# Shaping an antibody Fv against a Clostridium DUF2922 protein

A leucine on a target helix, ringed by the antibody's phenylalanines, marked this site on a DUF2922 domain-containing protein from Clostridium. Nothing here was measured: structures and binding outcomes alike were computational predictions.

Target: MIERTARMAFKDVAGKKTNLTIKDVKQDVLDADISALMNSVITNKLLQTESGDLIEMLEAHVITKETKKVDL

Starting design: VH: EVQLVQSGAEVKKPGASVKVSCKASGYDILFHDHHWVRQAPGQGLEWIGYIFPIFEVTTYRRKFQGRVTMTADTSTSTVYMELSSLRSEDTAVYYCARLPGGLLLGLNRAYWGQGTLVTVSS VL: DVQVTQSPSSLSASVGDRVTITCRSSQSVKESSGNYLLSWYLHKPGKAPQLLIYEASKRASGVPDRFSGSGSGTDFTLTISSLQPEDFATYYCQQDDQGPITFGQGTKVEIK

Folding the sequences together gives this model.
Amino acid sequence: MIERTARMAFKDVAGKKTNLTIKDVKQDVLDADISALMNSVITNKLLQTESGDLIEMLEAHVITKETKKVDL
Amino acid sequence: EVQLVQSGAEVKKPGASVKVSCKASGYDILFHDHHWVRQAPGQGLEWIGYIFPIFEVTTYRRKFQGRVTMTADTSTSTVYMELSSLRSEDTAVYYCARLPGGLLLGLNRAYWGQGTLVTVSS
Amino acid sequence: DVQVTQSPSSLSASVGDRVTITCRSSQSVKESSGNYLLSWYLHKPGKAPQLLIYEASKRASGVPDRFSGSGSGTDFTLTISSLQPEDFATYYCQQDDQGPITFGQGTKVEIK
């Protein structure tokens, strides 16, 4: 079984890193889709921390987990 | 301002399908998860599933797997829920919503459509 | 799947009473910043649900301060410190598992 998670890192106004994580993204997710979401999060202020707004995209990863059942 | 406006009430026979629309304004539906919740007469709120259009992510409660399909049309700013093989117990008010906590954490507001009554009777 | 149980299923109280509703989830669900993803709603017939509390303890905009939320782990409480006539409604907790959502079965609060 393959599970894909998108993890997107931002910097807030206080300089602290925070993550947005989305499980079960499709195999064909594009870097452009992730970039567009991250830009919308900042531009439209969709997420905030206790310190305030997010101001910068830091990095993003698509994390793939493969679980193989072993026959015993 | 964020608004969710749903399609009108429907009367269906057992075994039929219904497709409820939810037209959004004030935001881009591409970048938000959208939830569907129903309430049968005399019952509590029941979550059905969500769609997050940008990643084409859908997740359905196990009870509805195989009977529910959620879609989005970004060009018309509309999300849809289709429920098939209708039974009398599917009679309910169906809501579309943007809810706190979903896939975009930190939301401090909920936005609900006005609800769509679906009546399933023979 | 997260299971969520509310208690009581219904209660009767007088104006001015302190009312407590509990919500227990089958597992603890925290987001990466340490907040519990639990919300409380007020629901009246013919209206959409109204958000009262989000992230277990944060009051939503415009919600009177007589409403408060508390709890951690798997046990959460909504408290109405002094019940008002307009508080007659059904209350729901909502547990979020970073996408999938579970509502409690509801608590009907009747004013006597």

HC and LC denote the binder's heavy and light chains, each numbered sequentially. At the start, that leucine, target L37, met HC F31 from CDR-H1 and HC F52, I54 and F55 from CDR-H2. In CDR-H3, HC L103 and L104 rested on a target strand at I22 and L20.

## Trial 1

HC F52->V, HC L104->V and LC S32->M together scored below the start. HC F52 had covered target I22 and L37, and HC L104 target L20, while LC S32 had no stable partner. The variant could not be placed reliably, so lost hydrophobic coverage from the shorter valines was only a possible cause.

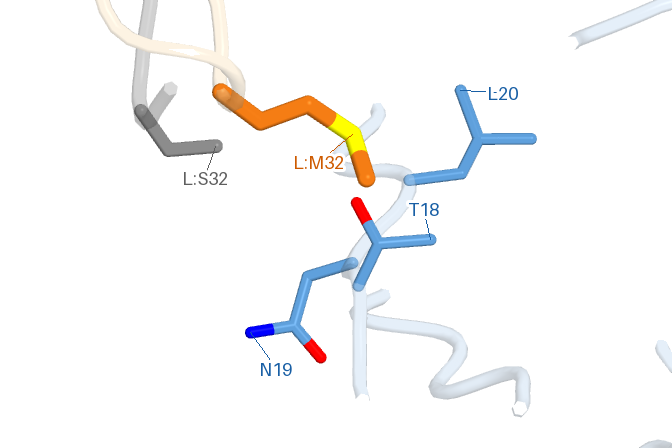
LC S32->M overlaid on the earlier pose near target T18, N19 and L20, with the old side chain gray, the new one orange and target residues blue. In every panel, a dashed line is a polar contact in that particular model; the text follows the consensus of the predictions, so the two can differ.

## Trial 2

Combining HC F31->M, F52->M and I54->N was predicted to impair binding greatly. All the original side chains had touched target L37. No dependable pose emerged, but removing aromatic rings while adding a polar amide plausibly disrupted that nonpolar cluster.

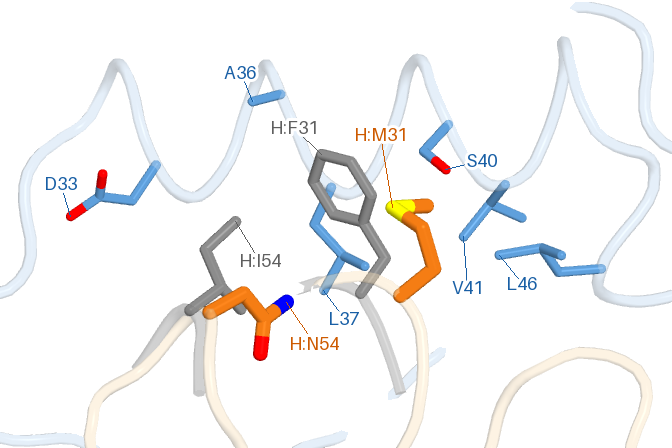
HC F31->M and I54->N overlaid on the earlier pose near target D33, A36, L37 and S40.

## Trial 3

With HC H32->A, I54->Q and L105->P, the design scored far below the start. The histidine had leaned on target L46 and the isoleucine on D33 and L37, while the leucine grazed L47. The new arrangement was uncertain; lost packing or proline's restriction of the loop backbone could have contributed.

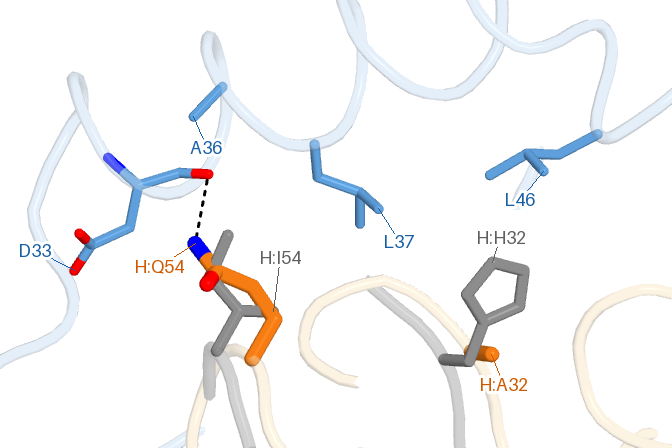
HC I54->Q and H32->A with target D33, A36, L37 and L46.

## Trial 4

A variant carrying HC F31->E, F52->Y and L104->W was predicted to bind far more weakly. It put a charge where HC F31 had covered target A36, L37 and S40, and enlarged the side chains facing target I22 and L20. Burying a carboxylate is costly, but without a trustworthy pose or separate substitutions, the cause stayed open.

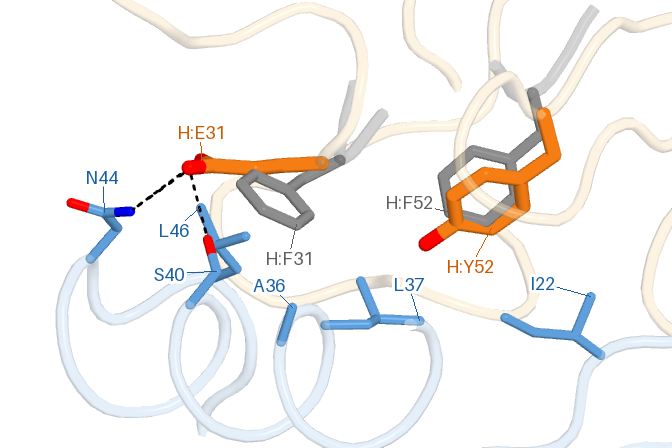
HC F31->E and F52->Y beside target I22, A36, L37 and S40.

## Trial 5

HC F31->T alone scored below the start. Its contacts could not be established, but small, polar threonine probably could not replace the ring's broad surface against target A36, L37 and S40.

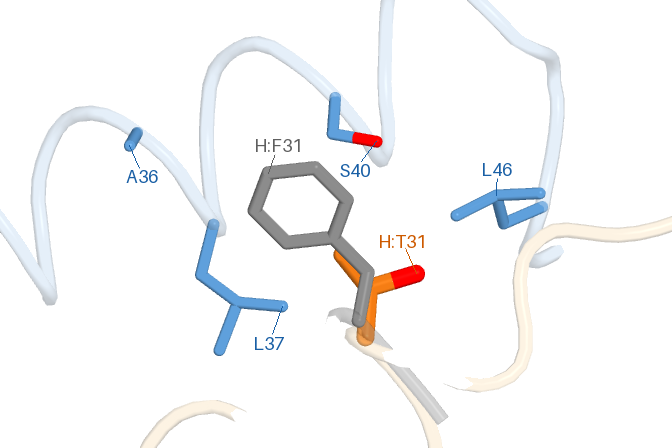
HC F31->T with target A36, L37, S40 and L46.

## Trial 6

HC F31->I was predicted to impair binding severely, and the complex became uncertain. Hydrophobicity alone therefore seemed insufficient at target A36, L37 and S40. Isoleucine, like threonine, branches close to the backbone and may have fitted poorly, although the contacts did not explain why it fared worse.

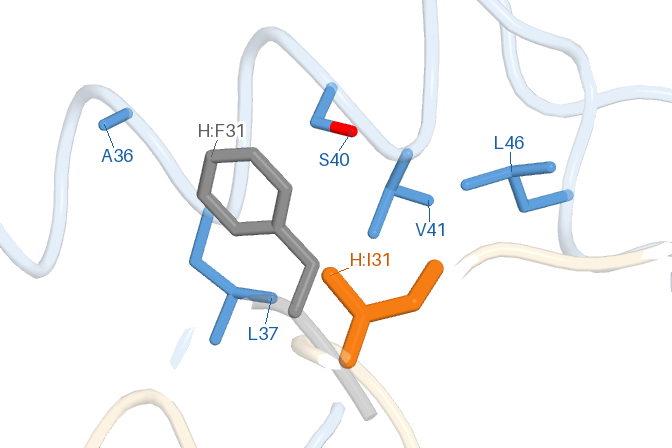
HC F31->I near target A36, L37, S40 and V41.

## Trial 7

HC F31->M, L103->F and L105->K scored about level with the start, which remained the best design so far. Methionine preserved the contacts with target A36, L37 and S40, perhaps because its flexible chain could follow the helix surface. HC F103 still met target I22, HC K105 only brushed L46 and L47, and HC L104 gained packing against L47. Gains and losses might have cancelled.

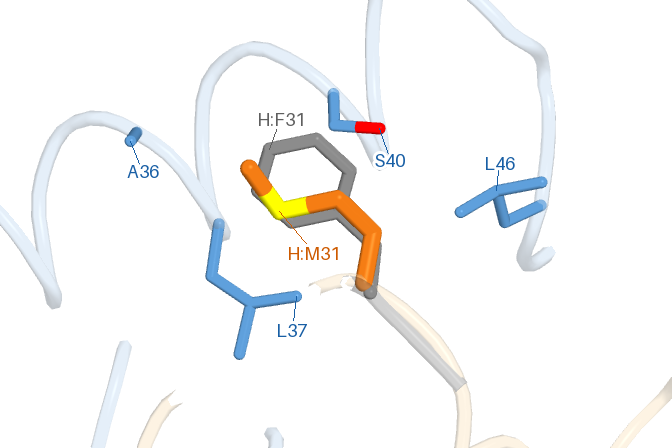
HC F31->M beside target A36, L37, S40 and L46.

## Trial 8

Much weaker binding was predicted for HC I54->F, E56->G and L104->F. Glycine removed the carboxylate that had paired with target K26, while rings replaced aliphatic side chains at target D33, L37 and L20. Crowding was conceivable, but the modelled placement was too doubtful to show it.

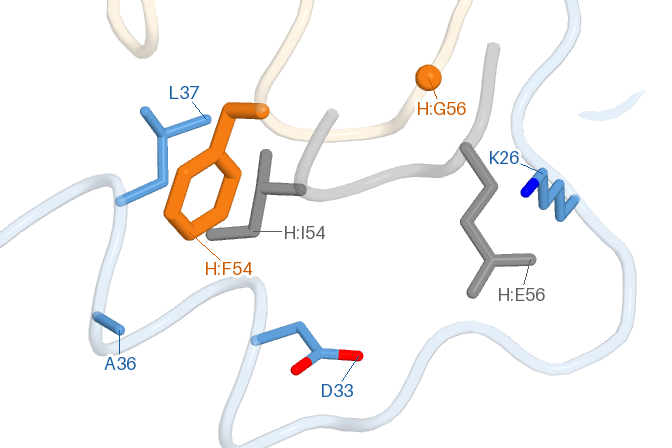
HC I54->F and E56->G with target K26, D33, A36 and L37.

## Trial 9

HC G102->I, LC S32->Y and LC S33->N were predicted to improve binding, and all were carried forward. None of the old residues had held a steady contact. Now HC I102 lay against target I22, LC Y32 hydrogen-bonded to the target N19 backbone, and LC N33 skimmed target T49. Elsewhere, HC T59 gained a hydrogen bond to target D24, while HC E56 lost its salt bridge and approached the like-charged target D28. The added contacts apparently outweighed that cost, though no substitution could be credited individually.

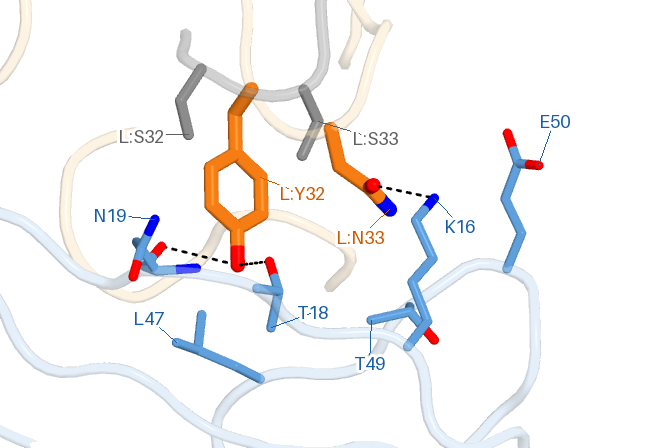
LC S32->Y and S33->N near target T18, N19, L47 and T49.

## Trial 10

HC F31->N scored far below the new best design so far. No reliable pose remained, and a short amide seemed a poor substitute for the ring over target A36, L37 and S40.

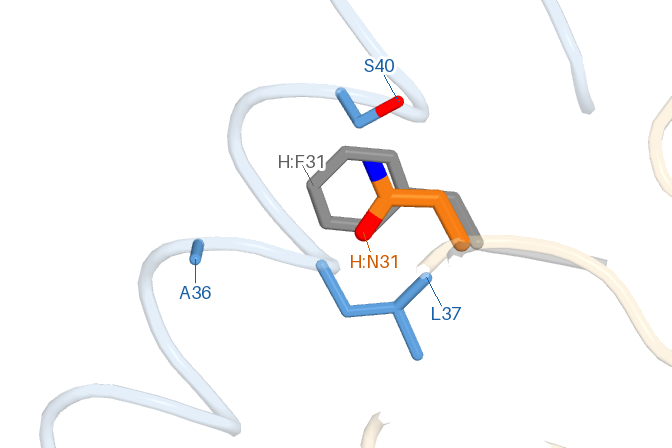
HC F31->N with target A36, L37 and S40.

## Trial 11

HC I54->K was predicted to impair binding sharply. Isoleucine had rested against target D33 and L37. Lysine might in principle pair with that aspartate, but no credible pose supported this; placing a charge beside the hydrophobic cluster may have cost too much.

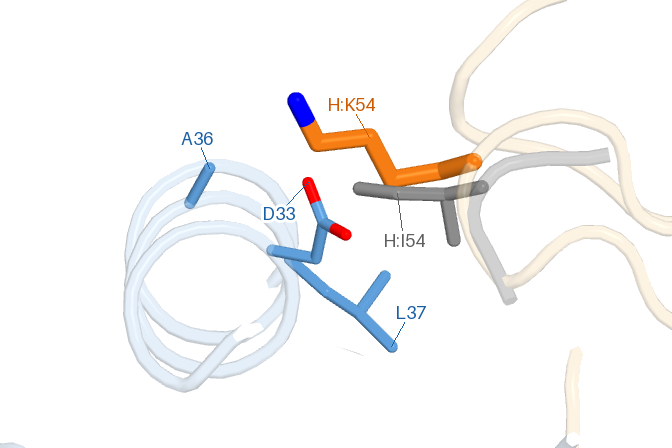
HC I54->K beside target D33, A36 and L37.

## Trial 12

The HC V57->I variant was predicted to bind more tightly and became the best design so far. Both side chains contacted target D24 and V25, so the extra carbon may have filled the same space better. HC E56 also no longer sat close to target D28, possibly easing repulsion.

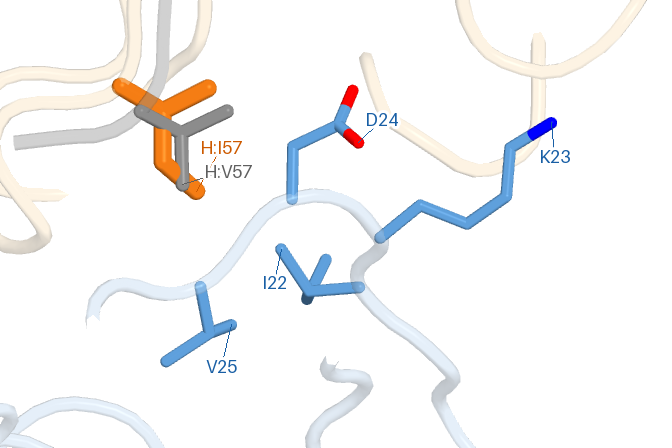
HC V57->I with target I22, K23, D24 and V25.

## Trial 13

HC E56->G, with the reversions HC I57->V and LC N33->S, scored below the best design so far. In that design's model, HC E56 again paired with target K26, and LC N33 hydrogen-bonded to target T18. Both interactions gave way to glancing contacts, while valine still met target D24 and V25. New contacts elsewhere, including LC hydrogen bonds to target Q48 and E50, apparently did not compensate.

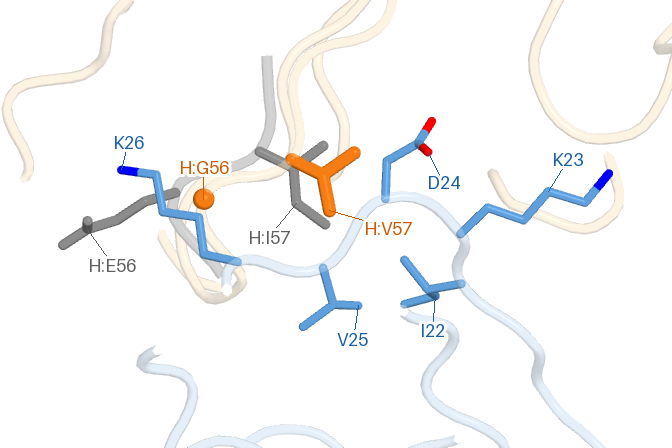
HC I57->V and E56->G near target D24, V25 and K26.

## Trial 14

LC Y32->F was predicted to improve binding and was kept. Tyrosine had most recently lain against target L47, whereas phenylalanine settled on N19. HC I102 picked up packing with target I22, and HC L103 with L20 and L46, although HC I54 lost L37. Removing the hydroxyl may have let the ring and neighbouring CDR-H3 seat better.

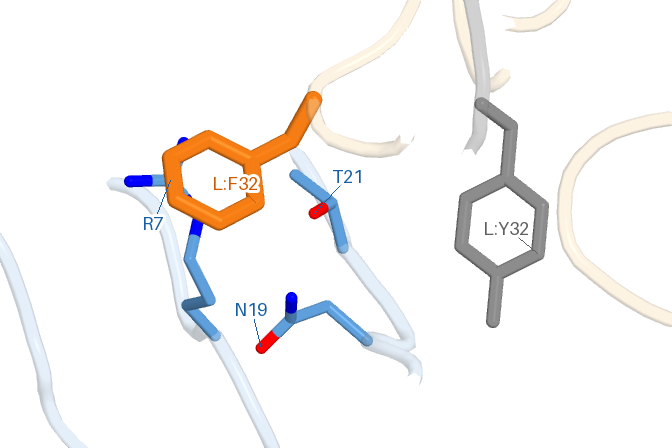
LC Y32->F near target R7, N19 and T21, with the old binder overlaid on the new pose.

## Trial 15

Together, HC E56->W, I57->Y and L107->N scored far below the best design so far. The new aromatic residues formed hydrogen bonds with target K26 and D24. However, HC N107 scarcely reached target L46, where leucine had covered L46 and Q48. HC L103 also lost target L46 and L47, and HC L104 its backbone hydrogen bond to L46. Loosening CDR-H3 probably outweighed the gains in CDR-H2.

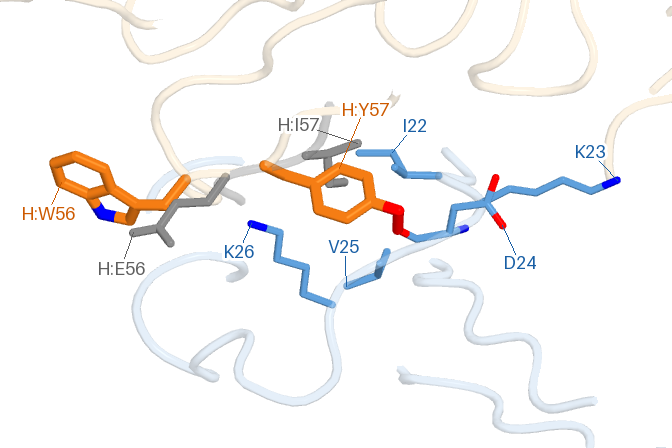
HC I57->Y and E56->W beside target D24, V25 and K26.

## Trial 16

With HC F55->R, the design was predicted to bind far more weakly. Phenylalanine had nestled among target I22, V29, D33, I34 and L37. Arginine's position was unresolved, but its charge likely suited this mostly nonpolar pocket poorly.

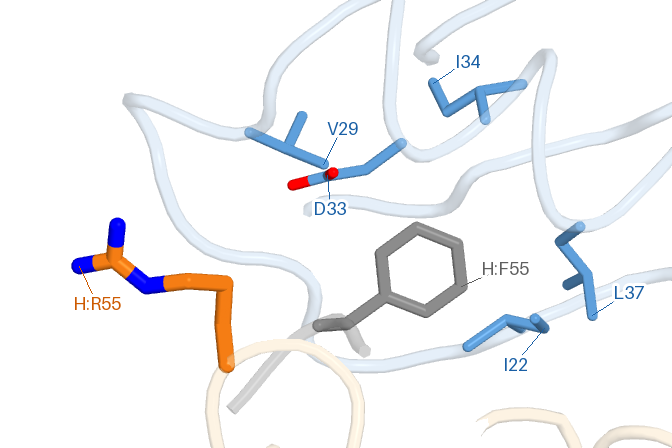
HC F55->R overlaid on the earlier pose among target I22, V29, D33, I34 and L37.

## What the target wanted

The design from trial 14 was best overall and scored far above the start. It carried HC V57->I, HC G102->I, LC S32->F and LC S33->N.

Final design: VH: EVQLVQSGAEVKKPGASVKVSCKASGYDILFHDHHWVRQAPGQGLEWIGYIFPIFEITTYRRKFQGRVTMTADTSTSTVYMELSSLRSEDTAVYYCARLPGILLLGLNRAYWGQGTLVTVSS VL: DVQVTQSPSSLSASVGDRVTITCRSSQSVKEFNGNYLLSWYLHKPGKAPQLLIYEASKRASGVPDRFSGSGSGTDFTLTISSLQPEDFATYYCQQDDQGPITFGQGTKVEIK

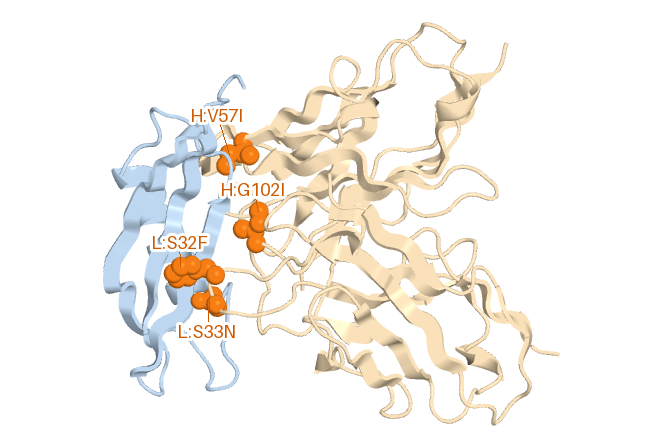
The final complex, with the target pale blue, the binder pale orange and side chains differing from the start as orange spheres.

The predictions favored a hydrophobic cluster around target L37 and I22, built from HC F31, F52 and F55, with I54 and I102 alongside. Single substitutions supported phenylalanine at HC 31 and 55 and isoleucine at HC 54, and preferred isoleucine to valine at HC 57 and phenylalanine to tyrosine at LC 32. Methionine at HC 31 was tolerated in one combination.

The favored model also laid HC L103, L105 and L107 along target L46 to Q48, with backbone hydrogen bonds from HC L104 and L105. Polar residues completed the interface: LC K58 paired with target E50, LC D97 with target K23, and LC Q98 rested on target T21 and K23.

The predictions argued against positive charge at HC 54 or 55, against short polar or beta-branched residues at HC 31, and, less directly, against trading CDR-H3 packing for extra contacts in CDR-H2.